Nanobody variants against an ABM domain-containing protein

The surface covered by this nanobody is a patch of helices and adjoining loops on an ABM domain-containing protein from the Terrabacteria group. It mixes charged and polar side chains with hydrophobic ones and with glycines. All structures and binding effects described here are computed, not measured.

Target sequence: MRRMIARVWRGWASAEKADDYQRHYESDVAEHLRQVPGFRGARLLRRQDGDEVTFTSVTFFASMDDVRGFAGDDPEQAVLEDGARRALTRWEDRVAHHEVAVDLLL

Starting nanobody: DVQLVESGGGLVQPGGSLRLSCAASGFTFSDYTMGWFRQAPGKEREFIGAIFGNGDRTYYADSEQGRFTISRDNSKNTLYLQMNSLRPEDTAVYYCAKNKDKIGPLVFLDYYAYWGQGTLVTVSS

A model of the two together, with the target as the first chain:
């Protein structure tokens, strides 16, 4: 039985630019994710801390090969498009991957 | 000048096989991820699969179900697509493409900067 992979990454935006990043995710990132055959879902989480918003991206894939389909040969490298670079002030350079050990969905 | 030239297309019966080739020039072939895409009449280009520059990893679209194999010969600057158990639904123009990044994303159409002219594969009885 193969377990899904969760790809977890964080970026930070100013409060003024946070909605720009979210719109970028909803359009450009989502469009790219849908093209990956082993894409299995995503959650973009946000938390506002005064003038800063933290985004946590949790992206699900069927396998690490599907992660490489999305991110390339170095799967721990962040995939950062121009929209993200314009909207975020900083981000994690490396991406963490996890097996989904327990998968409870309603 | 980056050039990609596909060959090997043609008419084949259902259940048959074809091997496509893509001759590459104008760049260090072994450094770059290469992909195969296809476009059926009236449809958008569809990702088939990709192979990393050193050739040790491949990634395929689910729709191929193990029927297609991508390989490369870096000594000949040539990319290959072996297609087996062909079906009428495989009728399309087949394109090889060079990724703009050496190790970048495999699947996304807009990450491929250079394309060949394509070779037509027709699967018909």

Numbering runs sequentially along each chain, not by an antibody scheme. In the binder's CDR2, F52 rests on target G72 and D73, R57 on target R68, and Y59 on target P37, D65, D66 and G69. In CDR3, I103 meets target D73, L106 through F108 spread across the target's surface from H32 to G69, and D110 meets target H32. Each variant is compared with its parent, the best design so far.

1. Y59N — predicted call: worse. The parent's tyrosine lies against target P37, D65, D66 and G69 and hydrogen-bonds to D66. The asparagine cannot be placed reliably, but it is probably too small to cover the same surface. Y59 stays.

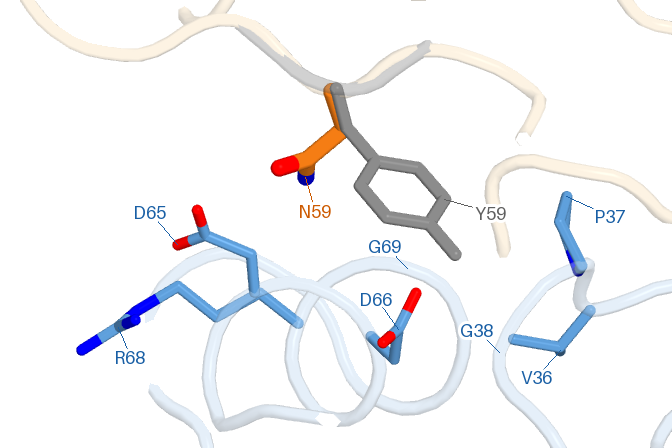
Y59N laid onto the parent's pose, with the old side chain gray, the new one orange, and target residues including P37, D65, D66 and G69 blue. The close-ups each come from a single predicted structure, whose polar contacts are dashed; a bond that most other predictions lack is treated as absent in the text.

2. For L109V, predicted binding to the target is about steady. Either side chain at this CDR3 position only grazes target Q35, which may explain the tolerance. Binder I103 loses its backbone hydrogen bond to target D73, and binder V107 leaves target Q35 and P37, at no evident cost. The mutation is not kept.

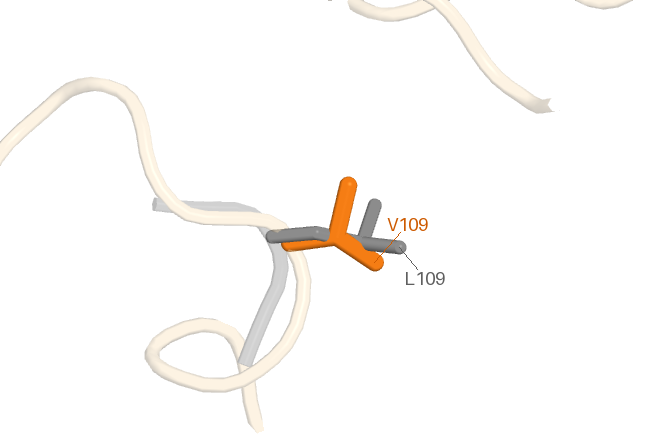
L109V, with no target residue near enough to be drawn.

3. Grafting I103V onto the parent leaves its modelled grip essentially unchanged. The CDR3 isoleucine leans on target D73, and their backbones share a hydrogen bond. Valine has no dependable placement to compare, though it offers similar branched, hydrophobic chemistry. The parent stands.

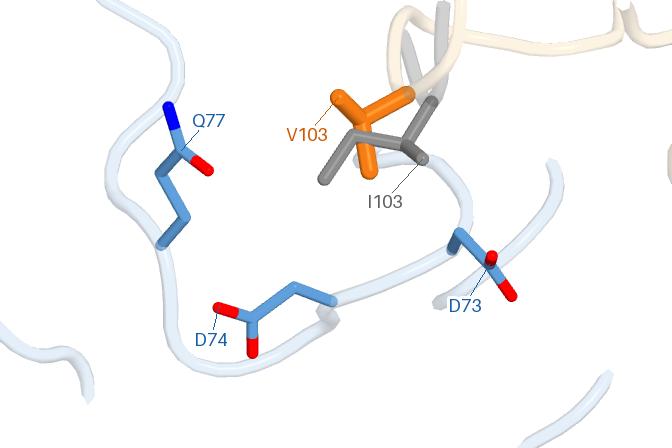
I103V beside target D73, D74 and Q77.

4. The model suggests that I103G leaves affinity higher than before. Glycine gives up the packing against target D73 but keeps the backbone hydrogen bond, which needs no side chain. A purely hydrophobic group may be a poor neighbour for the aspartate, whose carboxylate prefers water or polar partners. I103G is carried forward.

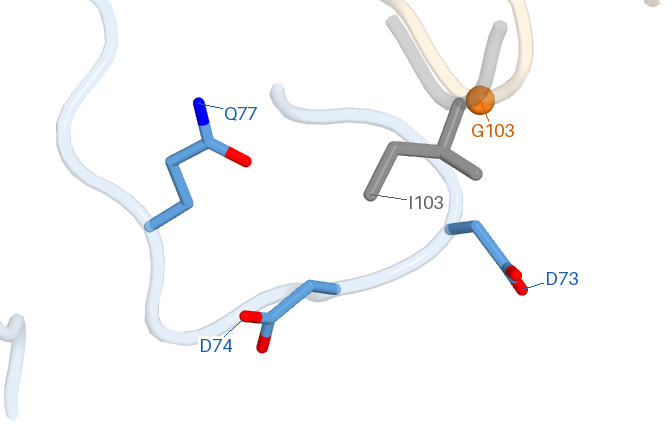
I103G beside target D73, D74 and Q77.

5. Against the target, Y59H is predicted to make a far worse binder. Histidine's position is uncertain, so its contacts are unknown. Its smaller, more polar ring presumably cannot both cover target P37 and G69 and reach target D66 as tyrosine does.

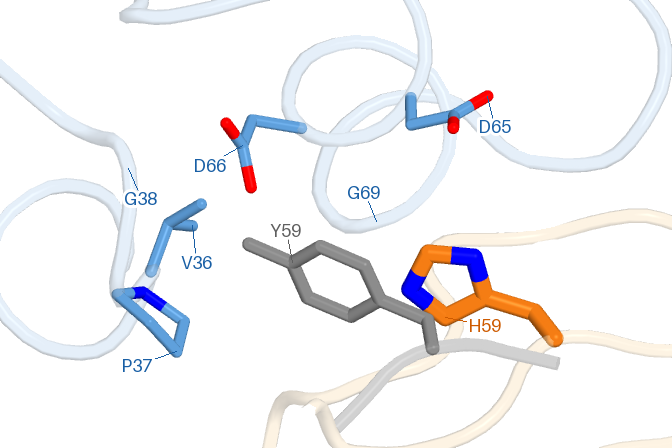
Y59H among target P37, D65, D66 and G69.

6. Checked in silico, Y59L looks like a downgrade. Leucine, also without a reliable placement, offers hydrophobic bulk but no side-chain hydrogen bond for target D66. Together with asparagine and histidine, it suggests that the site favors a broad ring and a hydroxyl in combination. The parent keeps Y59.

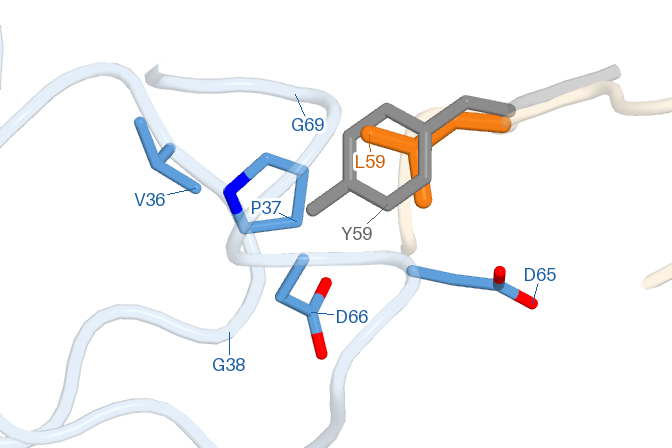
Y59L among target P37, D65, D66 and G69.

7. V107Y — computed call: worse. In the parent, this CDR3 valine touches target Q35 and G69 and makes a backbone hydrogen bond with G69. Tyrosine lies on target V36, P37 and G69 without that bond. Binder Y59 loses its hold on target P37 and D66, suggesting that the new ring crowds it. New contacts, from binder Y59 to the backbone of target D65 and from binder Y111 to target V79, apparently do not compensate.

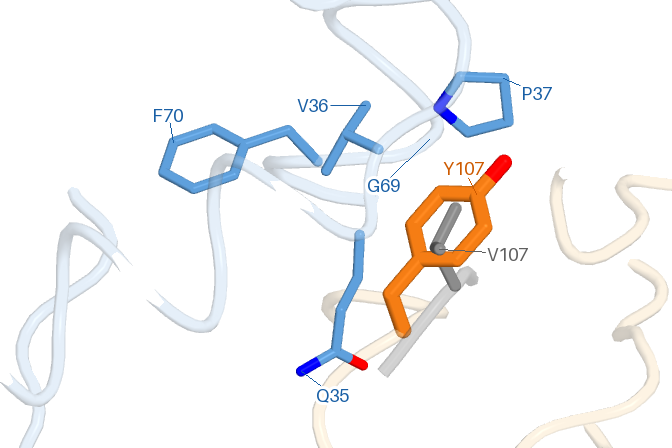
V107Y with target Q35, V36, P37, G69 and F70.

8. For G103T, computed binding holds roughly steady. Threonine keeps the backbone hydrogen bond to target D73 and restores packing against it. Glycine's flexibility therefore seems unnecessary, and the drawback of isoleucine and valine is more plausibly their wholly nonpolar character. G103 remains.

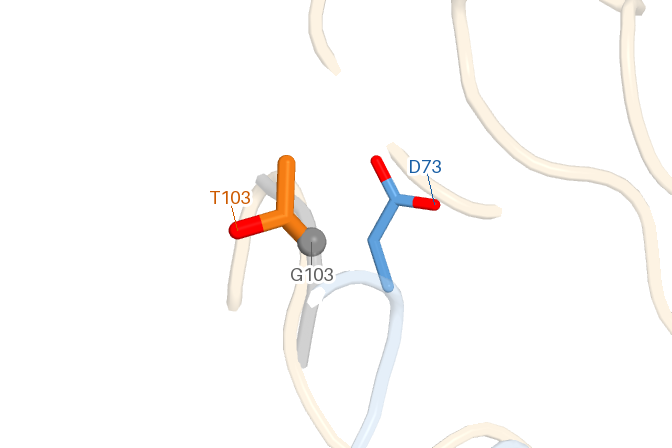
G103T beside target D73.

9. Introducing Y111F into the parent leaves its predicted grip about the same. Removing the hydroxyl from this CDR3 residue removes a hydrogen bond to target E81, and the remaining ring only brushes target H32 and V79. The bond seems to be worth little, perhaps because water serves as well. Y111 is retained.

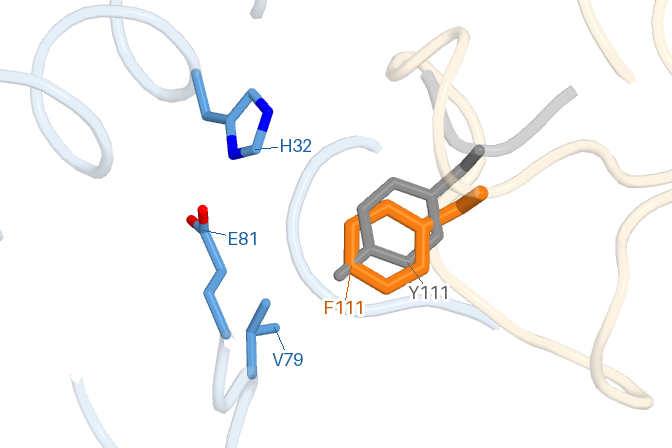
Y111F with target H32, V79 and E81.

10. The model suggests that F52N raises affinity for the target. The CDR2 phenylalanine presses on target G72 and D73, whereas asparagine scarcely reaches D73. In CDR3, P105 gains contact with target V79 and the L109 backbone bonds to target Q35, while F108 withdraws from target Q35 and V36. The benefit may come from giving the aspartate a polar neighbour, from this resettling, or from both. F52N joins I103G in the parent.

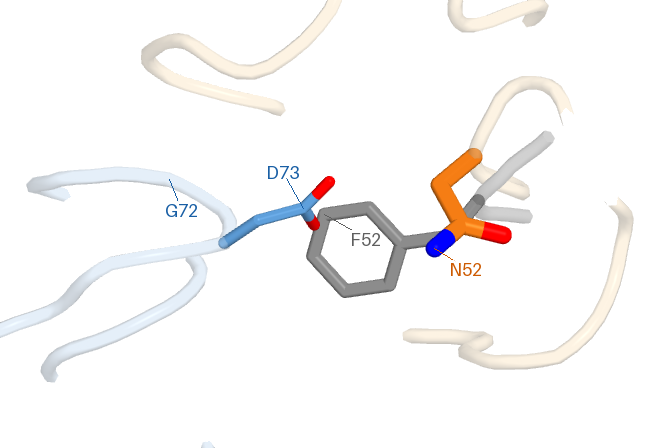
F52N beside target G72 and D73.

11. Against the target, Y111R makes for a worse binder in the prediction. Arginine replaces the hydrogen bond to target E81 with a salt bridge, but binder P105 loses target V79. The ion pair may not repay the cost of desolvating and ordering a long, charged side chain. Since phenylalanine is tolerated, the ring seems more useful than a bond to the glutamate.

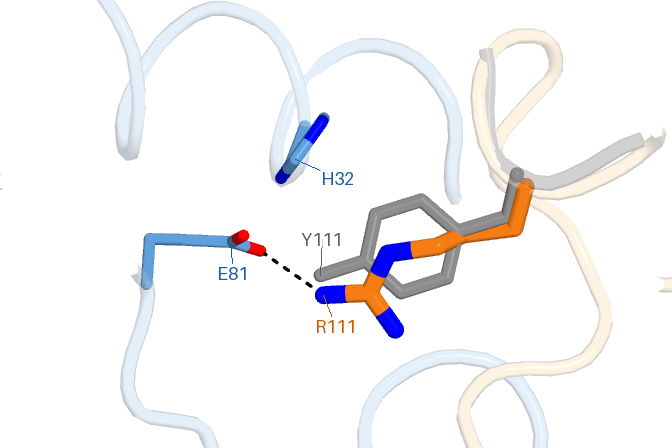
Y111R with target H32 and E81.

12. In silico, P105G looks like a major downgrade. The CDR3 proline sits against target F70 and V79, and no trustworthy placement emerges for glycine. The mutation removes both a hydrophobic ring and a restraint on the loop's backbone, and either loss could account for the result.

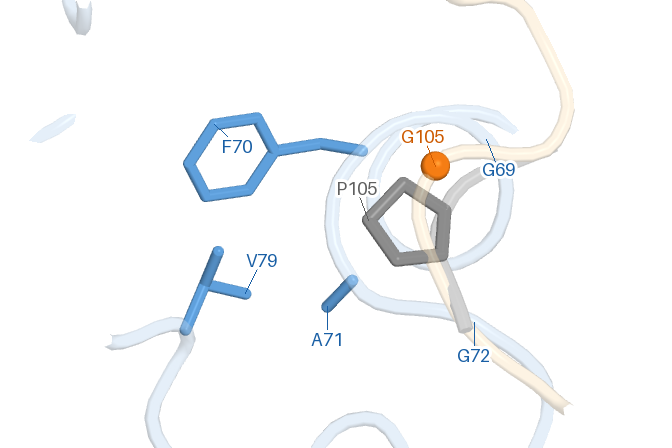
P105G with target G69, F70, A71, G72 and V79.

13. D110S — predicted call: worse. The CDR3 aspartate rests against target H32 and hydrogen-bonds to it, while the shorter serine hardly makes contact. Binder F108 regains target Q35 and V36, but binder P105, L109 and Y111 lose their respective links to target V79, Q35 and E81. The aspartate may help position this whole stretch of loop, and it stays.

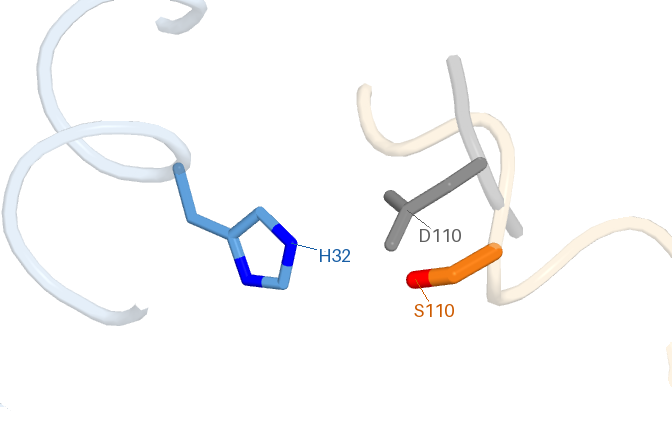
D110S beside target H32.

14. For R57F, predicted binding to the target is much higher. The CDR2 arginine lies against target R68, bringing like charges together. Phenylalanine keeps that packing without the charge and extends it to target D65, so relief of repulsion and a better fit probably both contribute. Binder N52 also gains a hydrogen bond to target D73, although binder V107 loses its backbone bond to target G69. R57F is carried forward.

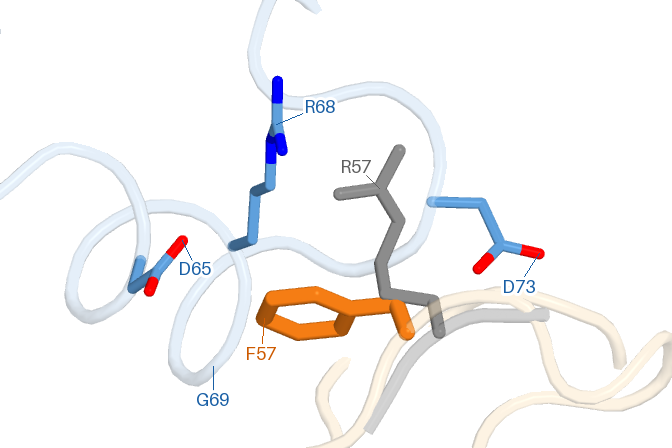
R57F with target D65, R68, G69 and D73.

15. Grafting F57H onto the parent loosens its modelled grip. Where phenylalanine sits against target D65 and R68, histidine only skims target R68 and D73. The binder's framework residue D62 also comes near the like charge of target D66. A largely uncharged side chain thus seems insufficient for the full benefit without the packing of the larger ring. F57 stays.

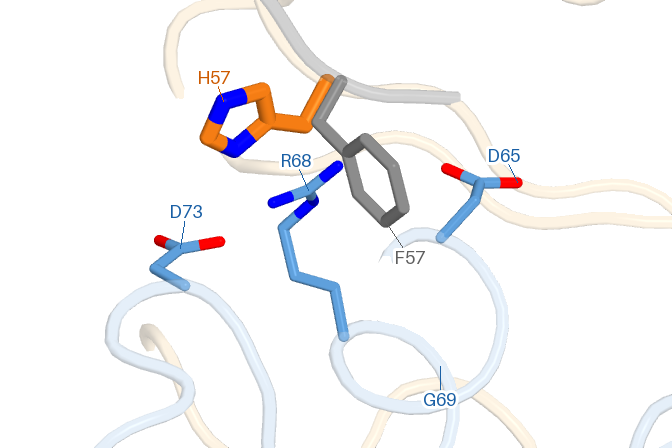
F57H with target D65, R68, G69 and D73.

16. The model suggests that V107D leaves affinity far lower than before. Valine now nestles against target V36 and G69, and the aspartate cannot be positioned with confidence. A likely penalty is the burial of a carboxylate against a nonpolar patch that offers it no countercharge.

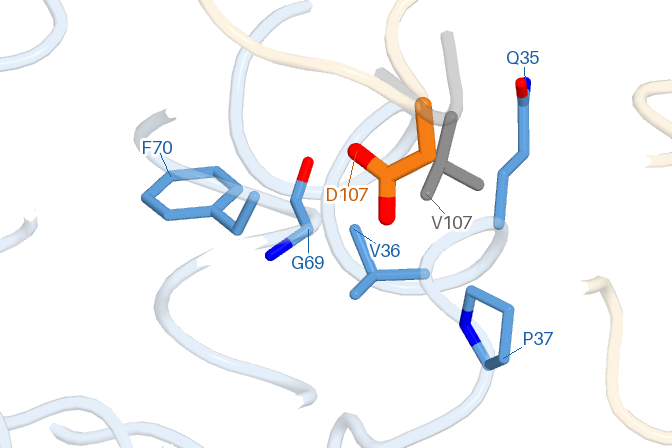
V107D with target Q35, V36, P37, G69 and F70.

17. Against the target, D110T is expected to make a much worse binder. Like serine, threonine loses the hydrogen bond to target H32 and retains only a glancing contact. Binder Y111 also leaves target H32, and the L109 backbone releases target Q35. Binder V107 recovers its backbone bond to target G69 and binder F108 its contact with target Q35 and V36, but a short hydroxyl side chain still appears a poor substitute for the carboxylate.

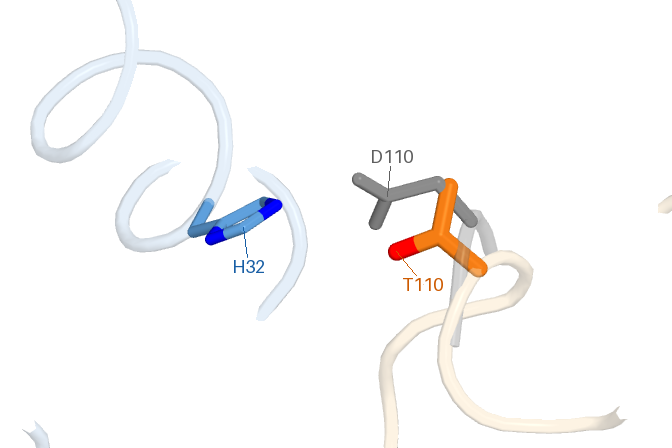
D110T beside target H32.

18. Checked in silico, D110E looks like a severe downgrade. Glutamate preserves both the hydrogen bond and the packing with target H32, but the longer side chain brings its charge near target E81. Binder P105, L109 and Y111 lose their respective contacts with target V79, Q35 and H32, while binder D62, V107 and F108 gain contacts with target P37, G69 and Q35. Repulsion and a displaced loop are plausible causes. D110 is retained.

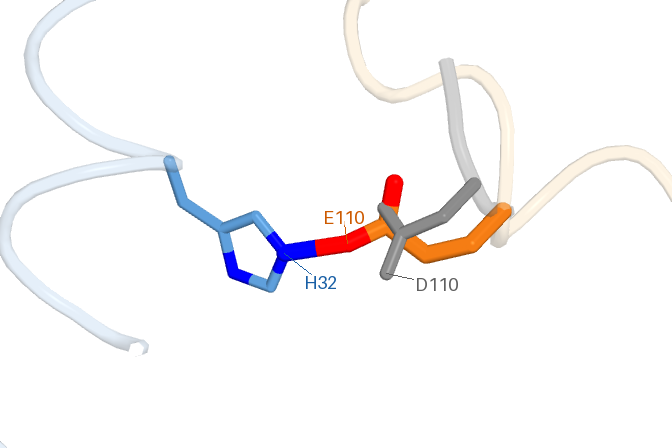
D110E beside target H32.

The best design overall carries F52N/R57F/I103G. It is predicted to bind far better than the starting nanobody, and its interface is modelled with confidence.

Final sequence: DVQLVESGGGLVQPGGSLRLSCAASGFTFSDYTMGWFRQAPGKEREFIGAINGNGDFTYYADSEQGRFTISRDNSKNTLYLQMNSLRPEDTAVYYCAKNKDKGGPLVFLDYYAYWGQGTLVTVSS

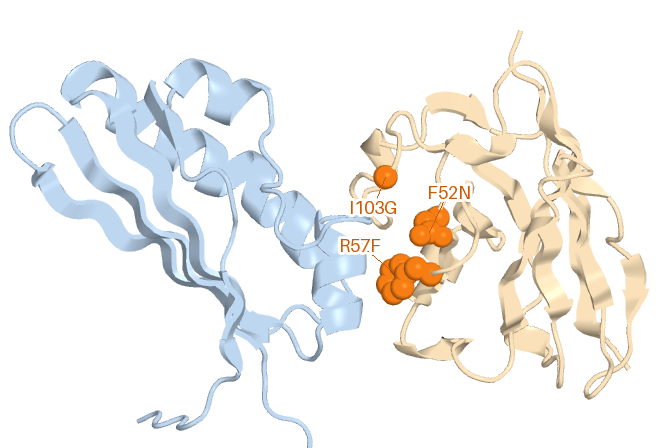
The whole final complex, with the target pale blue, the binder pale orange, and the side chains changed by F52N/R57F/I103G as orange spheres.

In CDR2, the predictions favor aromatic rings along the target helix that carries D65 through G69. Phenylalanine suits binder position 57, where a positive charge would face target R68, and tyrosine suits position 59, where it packs and also hydrogen-bonds to target D66. Histidine replaces neither. Beside target D73, small or polar residues are preferred to hydrophobic ones: asparagine at binder position 52, and glycine or threonine at 103, where the backbone makes the bond.

In the rest of CDR3, the predictions favor proline at 105 against target F70 and V79, a compact hydrophobic residue at 107 against target V36 and G69, and aspartate at 110 against target H32. Binder L106 and F108 also line the interface, though no variant tests them. Position 109 accepts leucine or valine, and 111 accepts tyrosine or phenylalanine. The changes to avoid are glycine at 105, a bulky ring or an acid at 107, a hydroxyl or a longer acid at 110, and arginine at 111, even though it forms a salt bridge.